The target was a Barstar (barnase inhibitor) domain-containing protein from Sphingomonadaceae.

Target sequence: MQLIELDASGWAKPLDFYLALLPRLGAPEWHGLNLDALYDSLLGDINAVEPPFTVTIANIDNLSAEMADFMARVTTVFADARRDYGVEVTLQLI

Starting nanobody sequence: QVQLQESGGGLVQAGGSLRLSCAASGYTGILDLMAWYRQAPGKEREFVAAISSSGNTLYADSVKGRFTISRDNAKNTVYLQMNSLKPEDTAVYYCAAADDDYNLDPQYWGQGTQVTVSS

Backbone model:
């Protein structure tokens, strides 16, 4: 089980999330910067970090409403990957 | 229409340093993504570094610790400080930018500036 801990302090827009997460997953440099690409990479073998893993994101209380709505979409991506394909990927927002 | 103009390329000896600049014009806000890519002859264009409007950065493994990306949001200008240059860094360096929250893959590209590192 690999644990990935991220700090959402200072995240103003979705780009900040992608720049923090994708290196920690060992994503290839051609990885798309959108949620469809993230979903596909959670299901495939393109990232160096393979399931099972947990991503924990701290300091989410300081996010703007827009960014909080984006993080809800991210939560859905992880949940859909687990539901649709049984991959053991977990997201925890603290 | 957003236009990106690179400058600062040139010939430098291995171990040397170079600083690239790229100014965006035709955009009145602050661009979300500003980035550098490079392409060596016969190879695919590859990612070098990216920076968000909040100052968060990402580097390709091949340049970590040697290259530093920075930006001046007031000027919509991105910089790449390249230190400890190696012959394998020889390439055309491209400035790239994007401003779409839903798809942040680069939308705007500069014409490129040549960087040549001699041994």
């Amino acid at each position: 089980m690999q644990l990935i801990e991220l700090d959402a302090s200072g995240w103003a827009k979705p780009l900040d999330f992608y720049l923090a997460l994708l290196p920690r997953l060992g994503a290839p440099e051609w990885h798309g910067l959108n949620l469809d690409a993230l979903y596909d990479s959670l299901l495939g073998d393109i990232n160096a970090v393979e399931p099972p893993f947990t991503v924990t994101i701290a300091n989410i209380d300081n996010l703007s409403a827009e960014m909080a709505d984006f993080m809800a979409r991210v939560t859905t991506v992880f949940a859909d990957a687990r539901r649709d394909y049984g991959v053991e990927v977990t997201l925890q927002l603290i | 229409q957003v236009q990106l103009q690179e400058s600062g390329g040139g010939l430098v000896q291995a171990g040397g340093s170079l600083r690239l600049s790229c100014a965006a014009s035709g955009y009145t806000g602050i661009l979300d993504l500003m980035a550098w890519y490079r392409q060596a002859p016969g190879k695919e264009r590859e990612f070098v570094a990216a920076i968000s409007s909040s100052g968060n950065t990402l580097y390709a493994d091949s340049v970590k610790g040697r290259f530093t990306i920075s930006r001046d949001n007031a000027k919509n200008t991105v910089y790449l400080q390249m230190n400890s240059l190696k012959p394998e860094d020889t390439a055309v360096y491209y400035c790239a930018a994007a401003d779409d929250d839903y798809n942040l893959d680069p939308q705007y590209w500069g014409q490129g500036t040549q960087v040549t590192v001699s041994s």

Every structure and change in binding described here was computed, not measured.

The first variant put histidine in place of the binder's Ser54, in CDR2 (numbering is sequential along each chain). Per the model, this probably impaired recognition of the target severely. Ser54 had made a hydrogen bond to the target's Asp16, and with histidine no reliable binding pose emerged. A serine hydroxyl can meet a carboxylate at close quarters, where an imidazole ring may not have fitted.

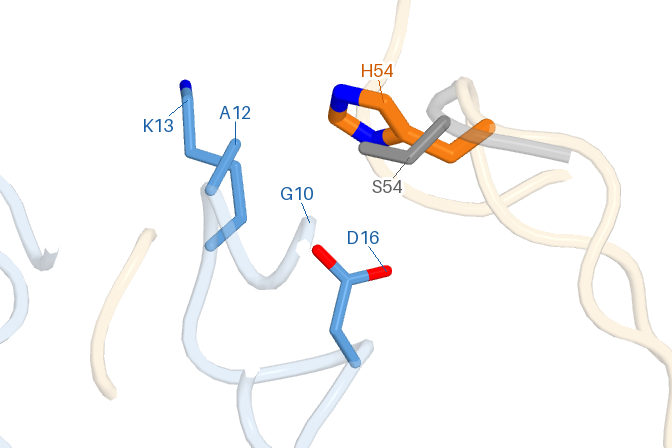
Histidine (orange) in place of the binder's Ser54 (gray), with the target's Gly10, Ala12, Lys13 and Asp16 in blue. Throughout, dashed lines are the polar contacts of just the one model drawn; a bond that most other predictions lack is treated as absent in the text.

With valine in place of the binder's Leu58, predicted engagement with the target likely faded sharply relative to the starting design. This CDR2 leucine had rested against the target's helical residues Leu19 and Pro23. Valine is also hydrophobic but one carbon shorter, so it may have fallen short of them, although the variant's pose was too uncertain to tell.

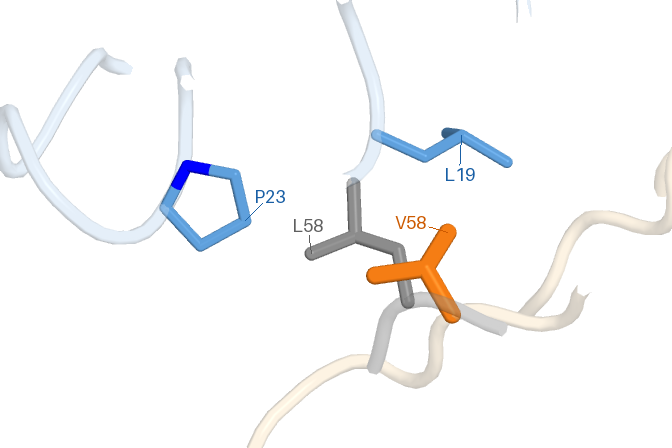
Valine in place of the binder's Leu58, beside the target's Leu19 and Pro23.

Computed affinity with tryptophan in place of the binder's Leu104, in CDR3, turned out far lower. The leucine had nestled against the target's Leu15, Tyr18 and Leu33, with a backbone-to-backbone hydrogen bond to that Leu33. No convincing complex was found for the variant. Backbone pairing requires a close approach, which the large indole plausibly obstructed.

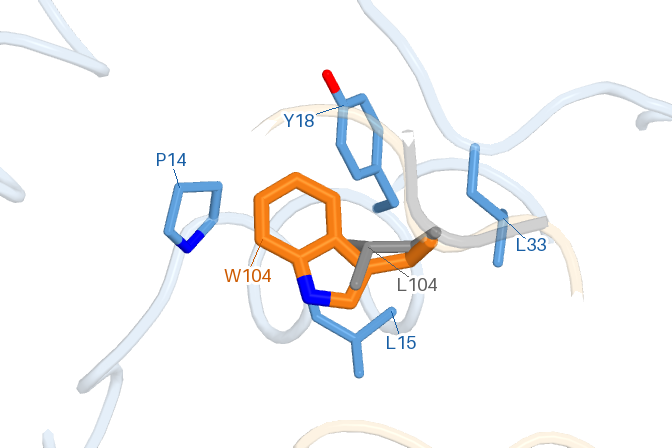
Tryptophan in place of the binder's Leu104, among the target's Pro14, Leu15, Tyr18 and Leu33.

Were tryptophan adopted in place of the binder's own Leu33, in CDR1, the target was expected to be held far more weakly. The leucine had touched the target's Leu15, whereas the variant could not be placed with confidence. The binder's Ser52 and Leu104 also gathered around Leu15, so this spot may have demanded a particular shape as well as hydrophobicity.

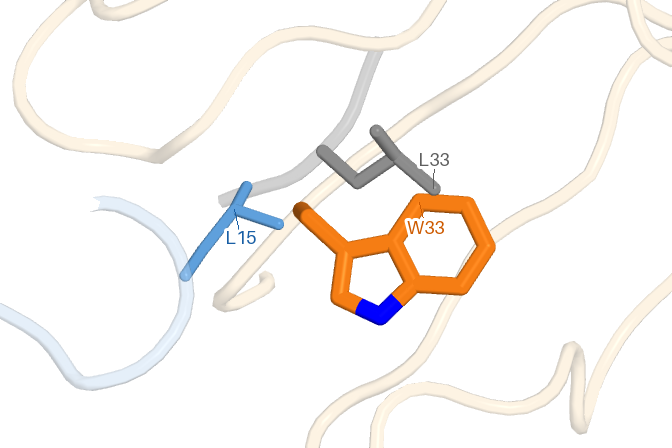
Tryptophan in place of the binder's Leu33, next to the target's Leu15.

The variant with valine in place of the binder's Asp32 and lysine in place of its Ser52 was predicted to bind much worse, leaving the starting design as the running best. Asp32 had formed a salt bridge with the target's Lys13, while Ser52 had touched the target's Leu15 and hydrogen-bonded to its Asp16. The new contacts were unresolved. Losing the salt bridge, crowding the serine's site, or both could have been responsible.

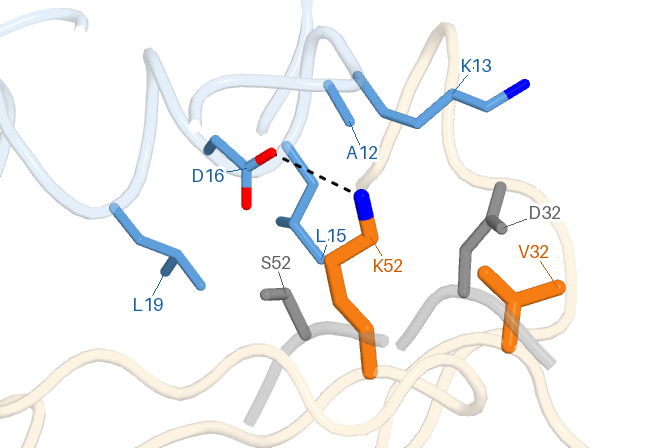
Valine and lysine in place of the binder's Asp32 and Ser52, with the target's Lys13, Leu15 and Asp16.

According to the model, threonine in place of the binder's Ser54 probably impaired recognition greatly. Threonine kept a hydroxyl that could in principle reach the target's Asp16, yet it gave no dependable pose. Together with the histidine result, this suggested a site where even an added methyl group could crowd the target or turn the hydroxyl away.

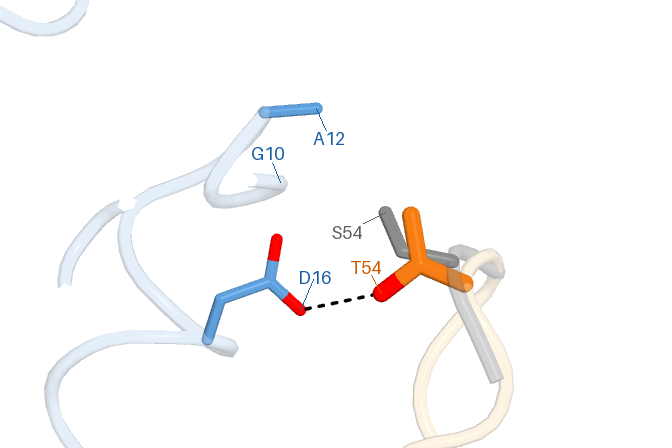
Threonine in place of the binder's Ser54, near the target's Gly10, Ala12 and Asp16.

With leucine in place of the binder's Tyr102, in CDR3, modelled engagement likely intensified, and this variant became the running best. The tyrosine had only grazed the target's Leu33, Asn34 and Arg73, and the leucine merely brushed Asn34. Such faint contacts did not explain the gain, though a smaller side chain may have let the loop settle more easily.

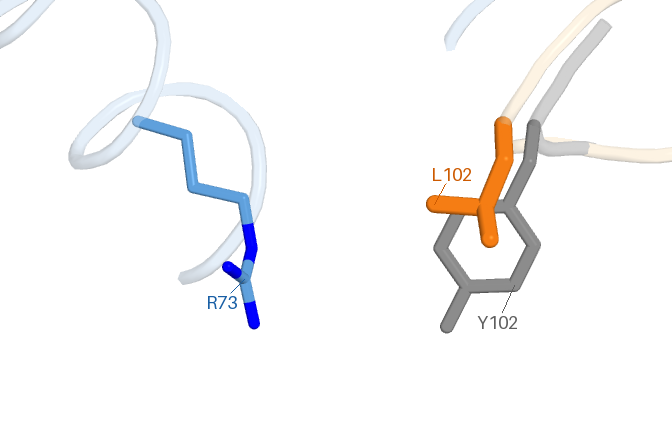
Leucine in place of the binder's Tyr102, with the target's Arg73.

On that background, predicted affinity with alanine in place of the binder's Leu104 turned out higher, and the mutation was carried forward. In the running best, the leucine had contacted the target's Pro14, Leu15, Tyr18 and Leu33. Alanine kept the contacts with Leu15 and Leu33, including the backbone hydrogen bond. Elsewhere, the binder's Asp101 lost touch with Pro14, but its Asp105 gained packing against the target's Leu33 and a hydrogen bond to the target's Asn34. Read alongside the tryptophan result, this suggested that less bulk let the loop seat better.

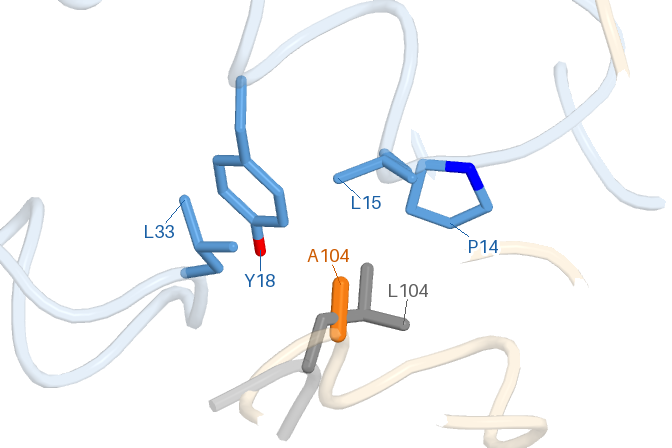
Alanine in place of the binder's Leu104, among the target's Pro14, Leu15, Tyr18 and Leu33.

Were serine adopted in place of the binder's Asp105, the predicted hold on the target would be far weaker. The aspartate had lain against the target's loop at Gly32 and Leu33, hydrogen-bonding to the backbone of that Leu33 and to neighbouring Asn34. The variant had no well-defined pose. Shorter and uncharged, serine presumably could not reproduce the bonds made by a carboxylate.

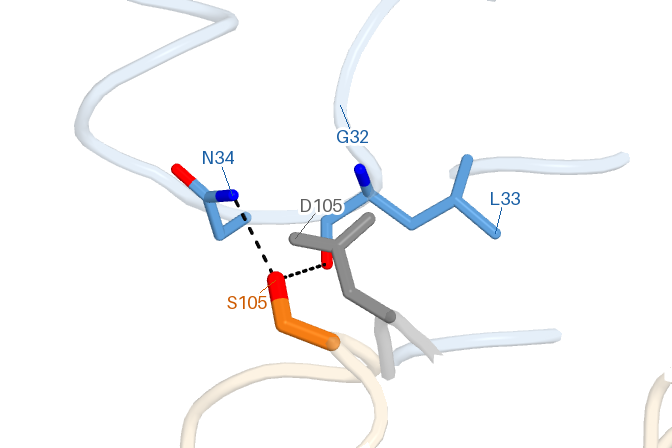
Serine in place of the binder's Asp105, beside the target's Gly32, Leu33 and Asn34.

The variant with tyrosine back in place of the binder's Leu102 and threonine in place of its Asp105 bound much worse in the model. In the running best, Leu102 had come to lie against the target's Arg73, and Asp105 had gripped the target's Gly32 to Asn34 loop. No trustworthy arrangement replaced these contacts. Earlier variants cast suspicion on both mutations, but their shares could not be separated.

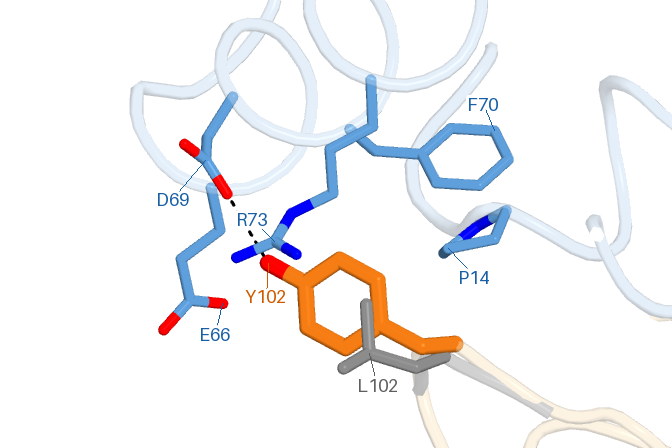
Tyrosine in place of the binder's Leu102, with the target's Pro14, Glu66, Phe70 and Arg73.

Per the model, aspartate in place of the binder's Asn103 probably did great harm to recognition. The asparagine had leaned on the target's Asn34, and the variant's placement was uncertain. Since the two side chains are nearly the same size, the likelier causes were the lost hydrogen-bond donor or the added negative charge in an already acidic CDR3.

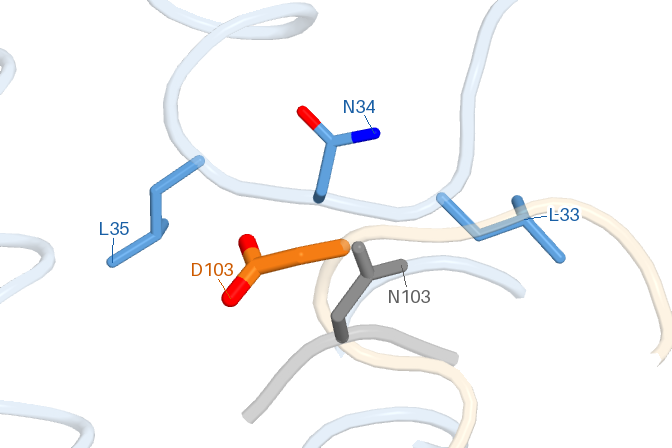
Aspartate in place of the binder's Asn103, near the target's Leu33, Asn34 and Leu35.

With tyrosine in place of the binder's Asn56 and tryptophan in place of its Asp101, computed engagement likely intensified, and both mutations joined the running best. Asn56 had hydrogen-bonded to the target's Asp16, whereas the tyrosine spread over the target's Gly10, Trp11, Asp16 and Leu19. Asp101 had formed a salt bridge with the target's Lys13, whereas the tryptophan covered the target's Lys13, Pro14, Glu66 and Met67.

Broad aromatic packing apparently outweighed the lost polar bonds, even though the binder's Asp32 now sat near the like-charged Asp16. Neither mutation was tried alone, so the credit belonged to the pair.

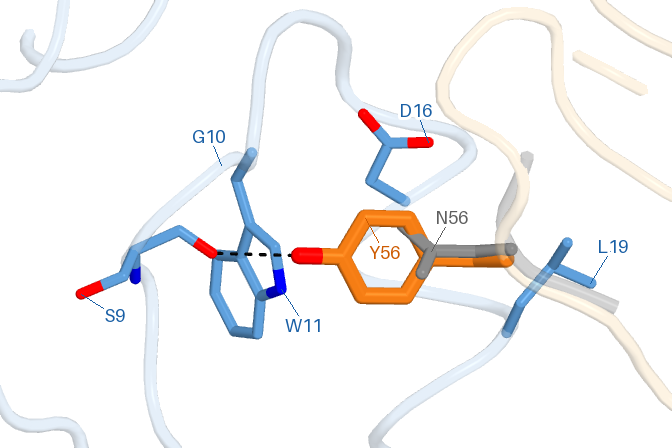
Tyrosine in place of the binder's Asn56, with the target's Gly10, Trp11, Asp16 and Leu19.

Predicted affinity with asparagine in place of the binder's Ser52 and tyrosine in place of its Trp101 turned out far lower. The serine had met the target's Leu15 and Asp16, and the tryptophan had spanned the target's Lys13, Pro14, Glu66 and Met67. The variant yielded no credible complex. Asparagine may have been too large or tyrosine too small, and this comparison alone could not decide.

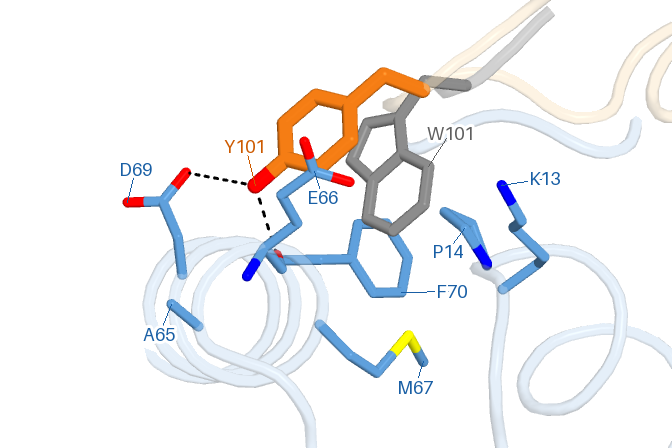
Tyrosine in place of the binder's Trp101, with the target's Lys13, Pro14, Glu66 and Met67.

Were isoleucine adopted in place of the binder's Leu33, the target was expected to be held much more loosely. Leucine's contact with the target's Leu15 gave way to an uncertain pose. Isoleucine has the same atoms but branches closer to the backbone, so this result, like that for tryptophan, pointed to a need for a precise shape.

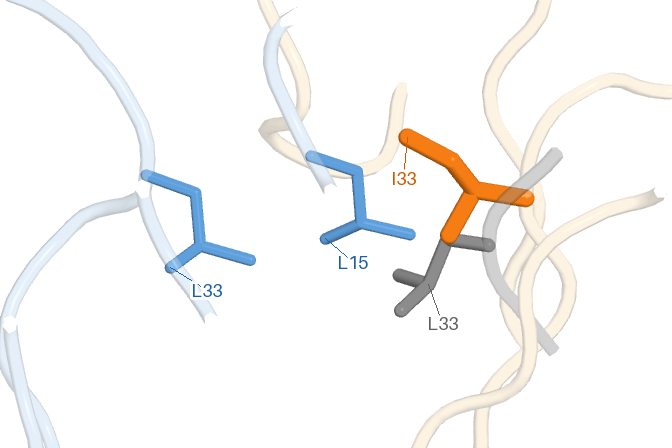
Isoleucine in place of the binder's Leu33, with the target's Leu15 and Leu33.

The variant with aspartate in place of the binder's Leu33 was predicted to bind far worse. Where leucine had offered the target's Leu15 a nonpolar partner, no contacts could be reliably assigned to aspartate. Besides changing the shape, it would probably have had to shed water with no polar partner to compensate.

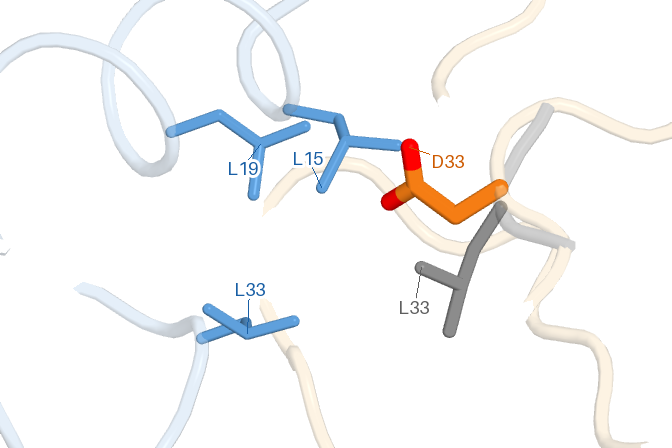
Aspartate in place of the binder's Leu33, laid onto the earlier design's pose, with the target's Leu15, Leu19 and Leu33.

In the model, asparagine alone in place of the binder's Ser52 probably impaired recognition severely. Serine had fitted against the target's Leu15 while hydrogen-bonding to its Asp16, and the variant found no clear pose, perhaps because the larger amide lacked room. This mutation was therefore enough to account for the earlier paired loss, leaving the effect of tyrosine at binder position 101 unknown.

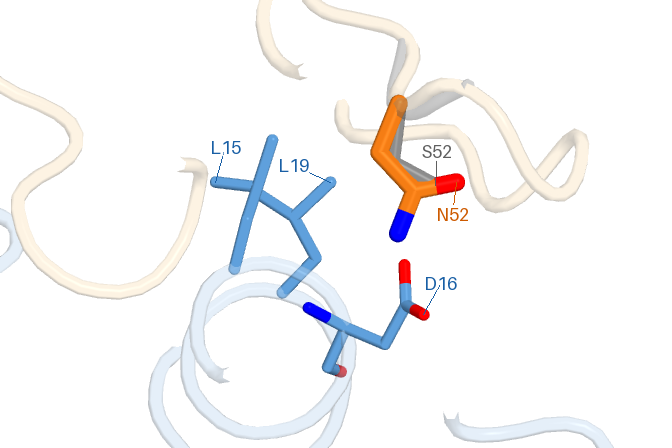
Asparagine in place of the binder's Ser52, laid onto the earlier design's pose, with the target's Leu15, Asp16 and Leu19.

The best design overall carried tyrosine in place of Asn56, tryptophan in place of Asp101, leucine in place of Tyr102 and alanine in place of Leu104. It was predicted to bind far better than the starting nanobody, through a confidently modelled interface.

Final sequence: QVQLQESGGGLVQAGGSLRLSCAASGYTGILDLMAWYRQAPGKEREFVAAISSSGYTLYADSVKGRFTISRDNAKNTVYLQMNSLKPEDTAVYYCAAADDWLNADPQYWGQGTQVTVSS

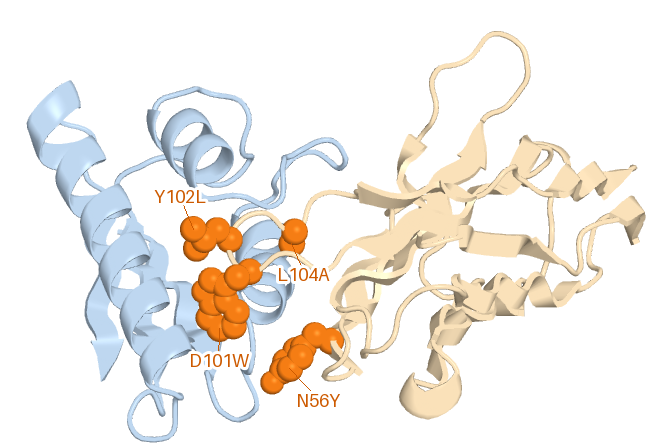
The whole final complex, with the target in pale blue, the binder in pale orange and the side chains that differ from the start as orange spheres.

Around the target's helix bearing Leu15, Asp16 and Leu19, the predictions favored a binder with small hydrogen-bonding serines at positions 52 and 54 and leucines at 33 and 58. Along the target's Gly32 to Asn34 loop, they favored a neutral asparagine at binder position 103, a small alanine that preserved backbone pairing at 104, and a hydrogen-bond-accepting aspartate at 105. Leucine was preferred to tyrosine at binder position 102, where it ended up against the target's Phe70 and Arg73. Large aromatics were favored as a pair at binder positions 56 and 101, where there was surface to cover.

The predictions argued against enlarging binder positions 52, 54 or 104, reshaping the leucines at 33 and 58, placing a negative charge at 33 or 103, and removing the carboxylate at 105. Even seemingly conservative mutations, such as serine to threonine or leucine to isoleucine, brought large predicted losses against this target.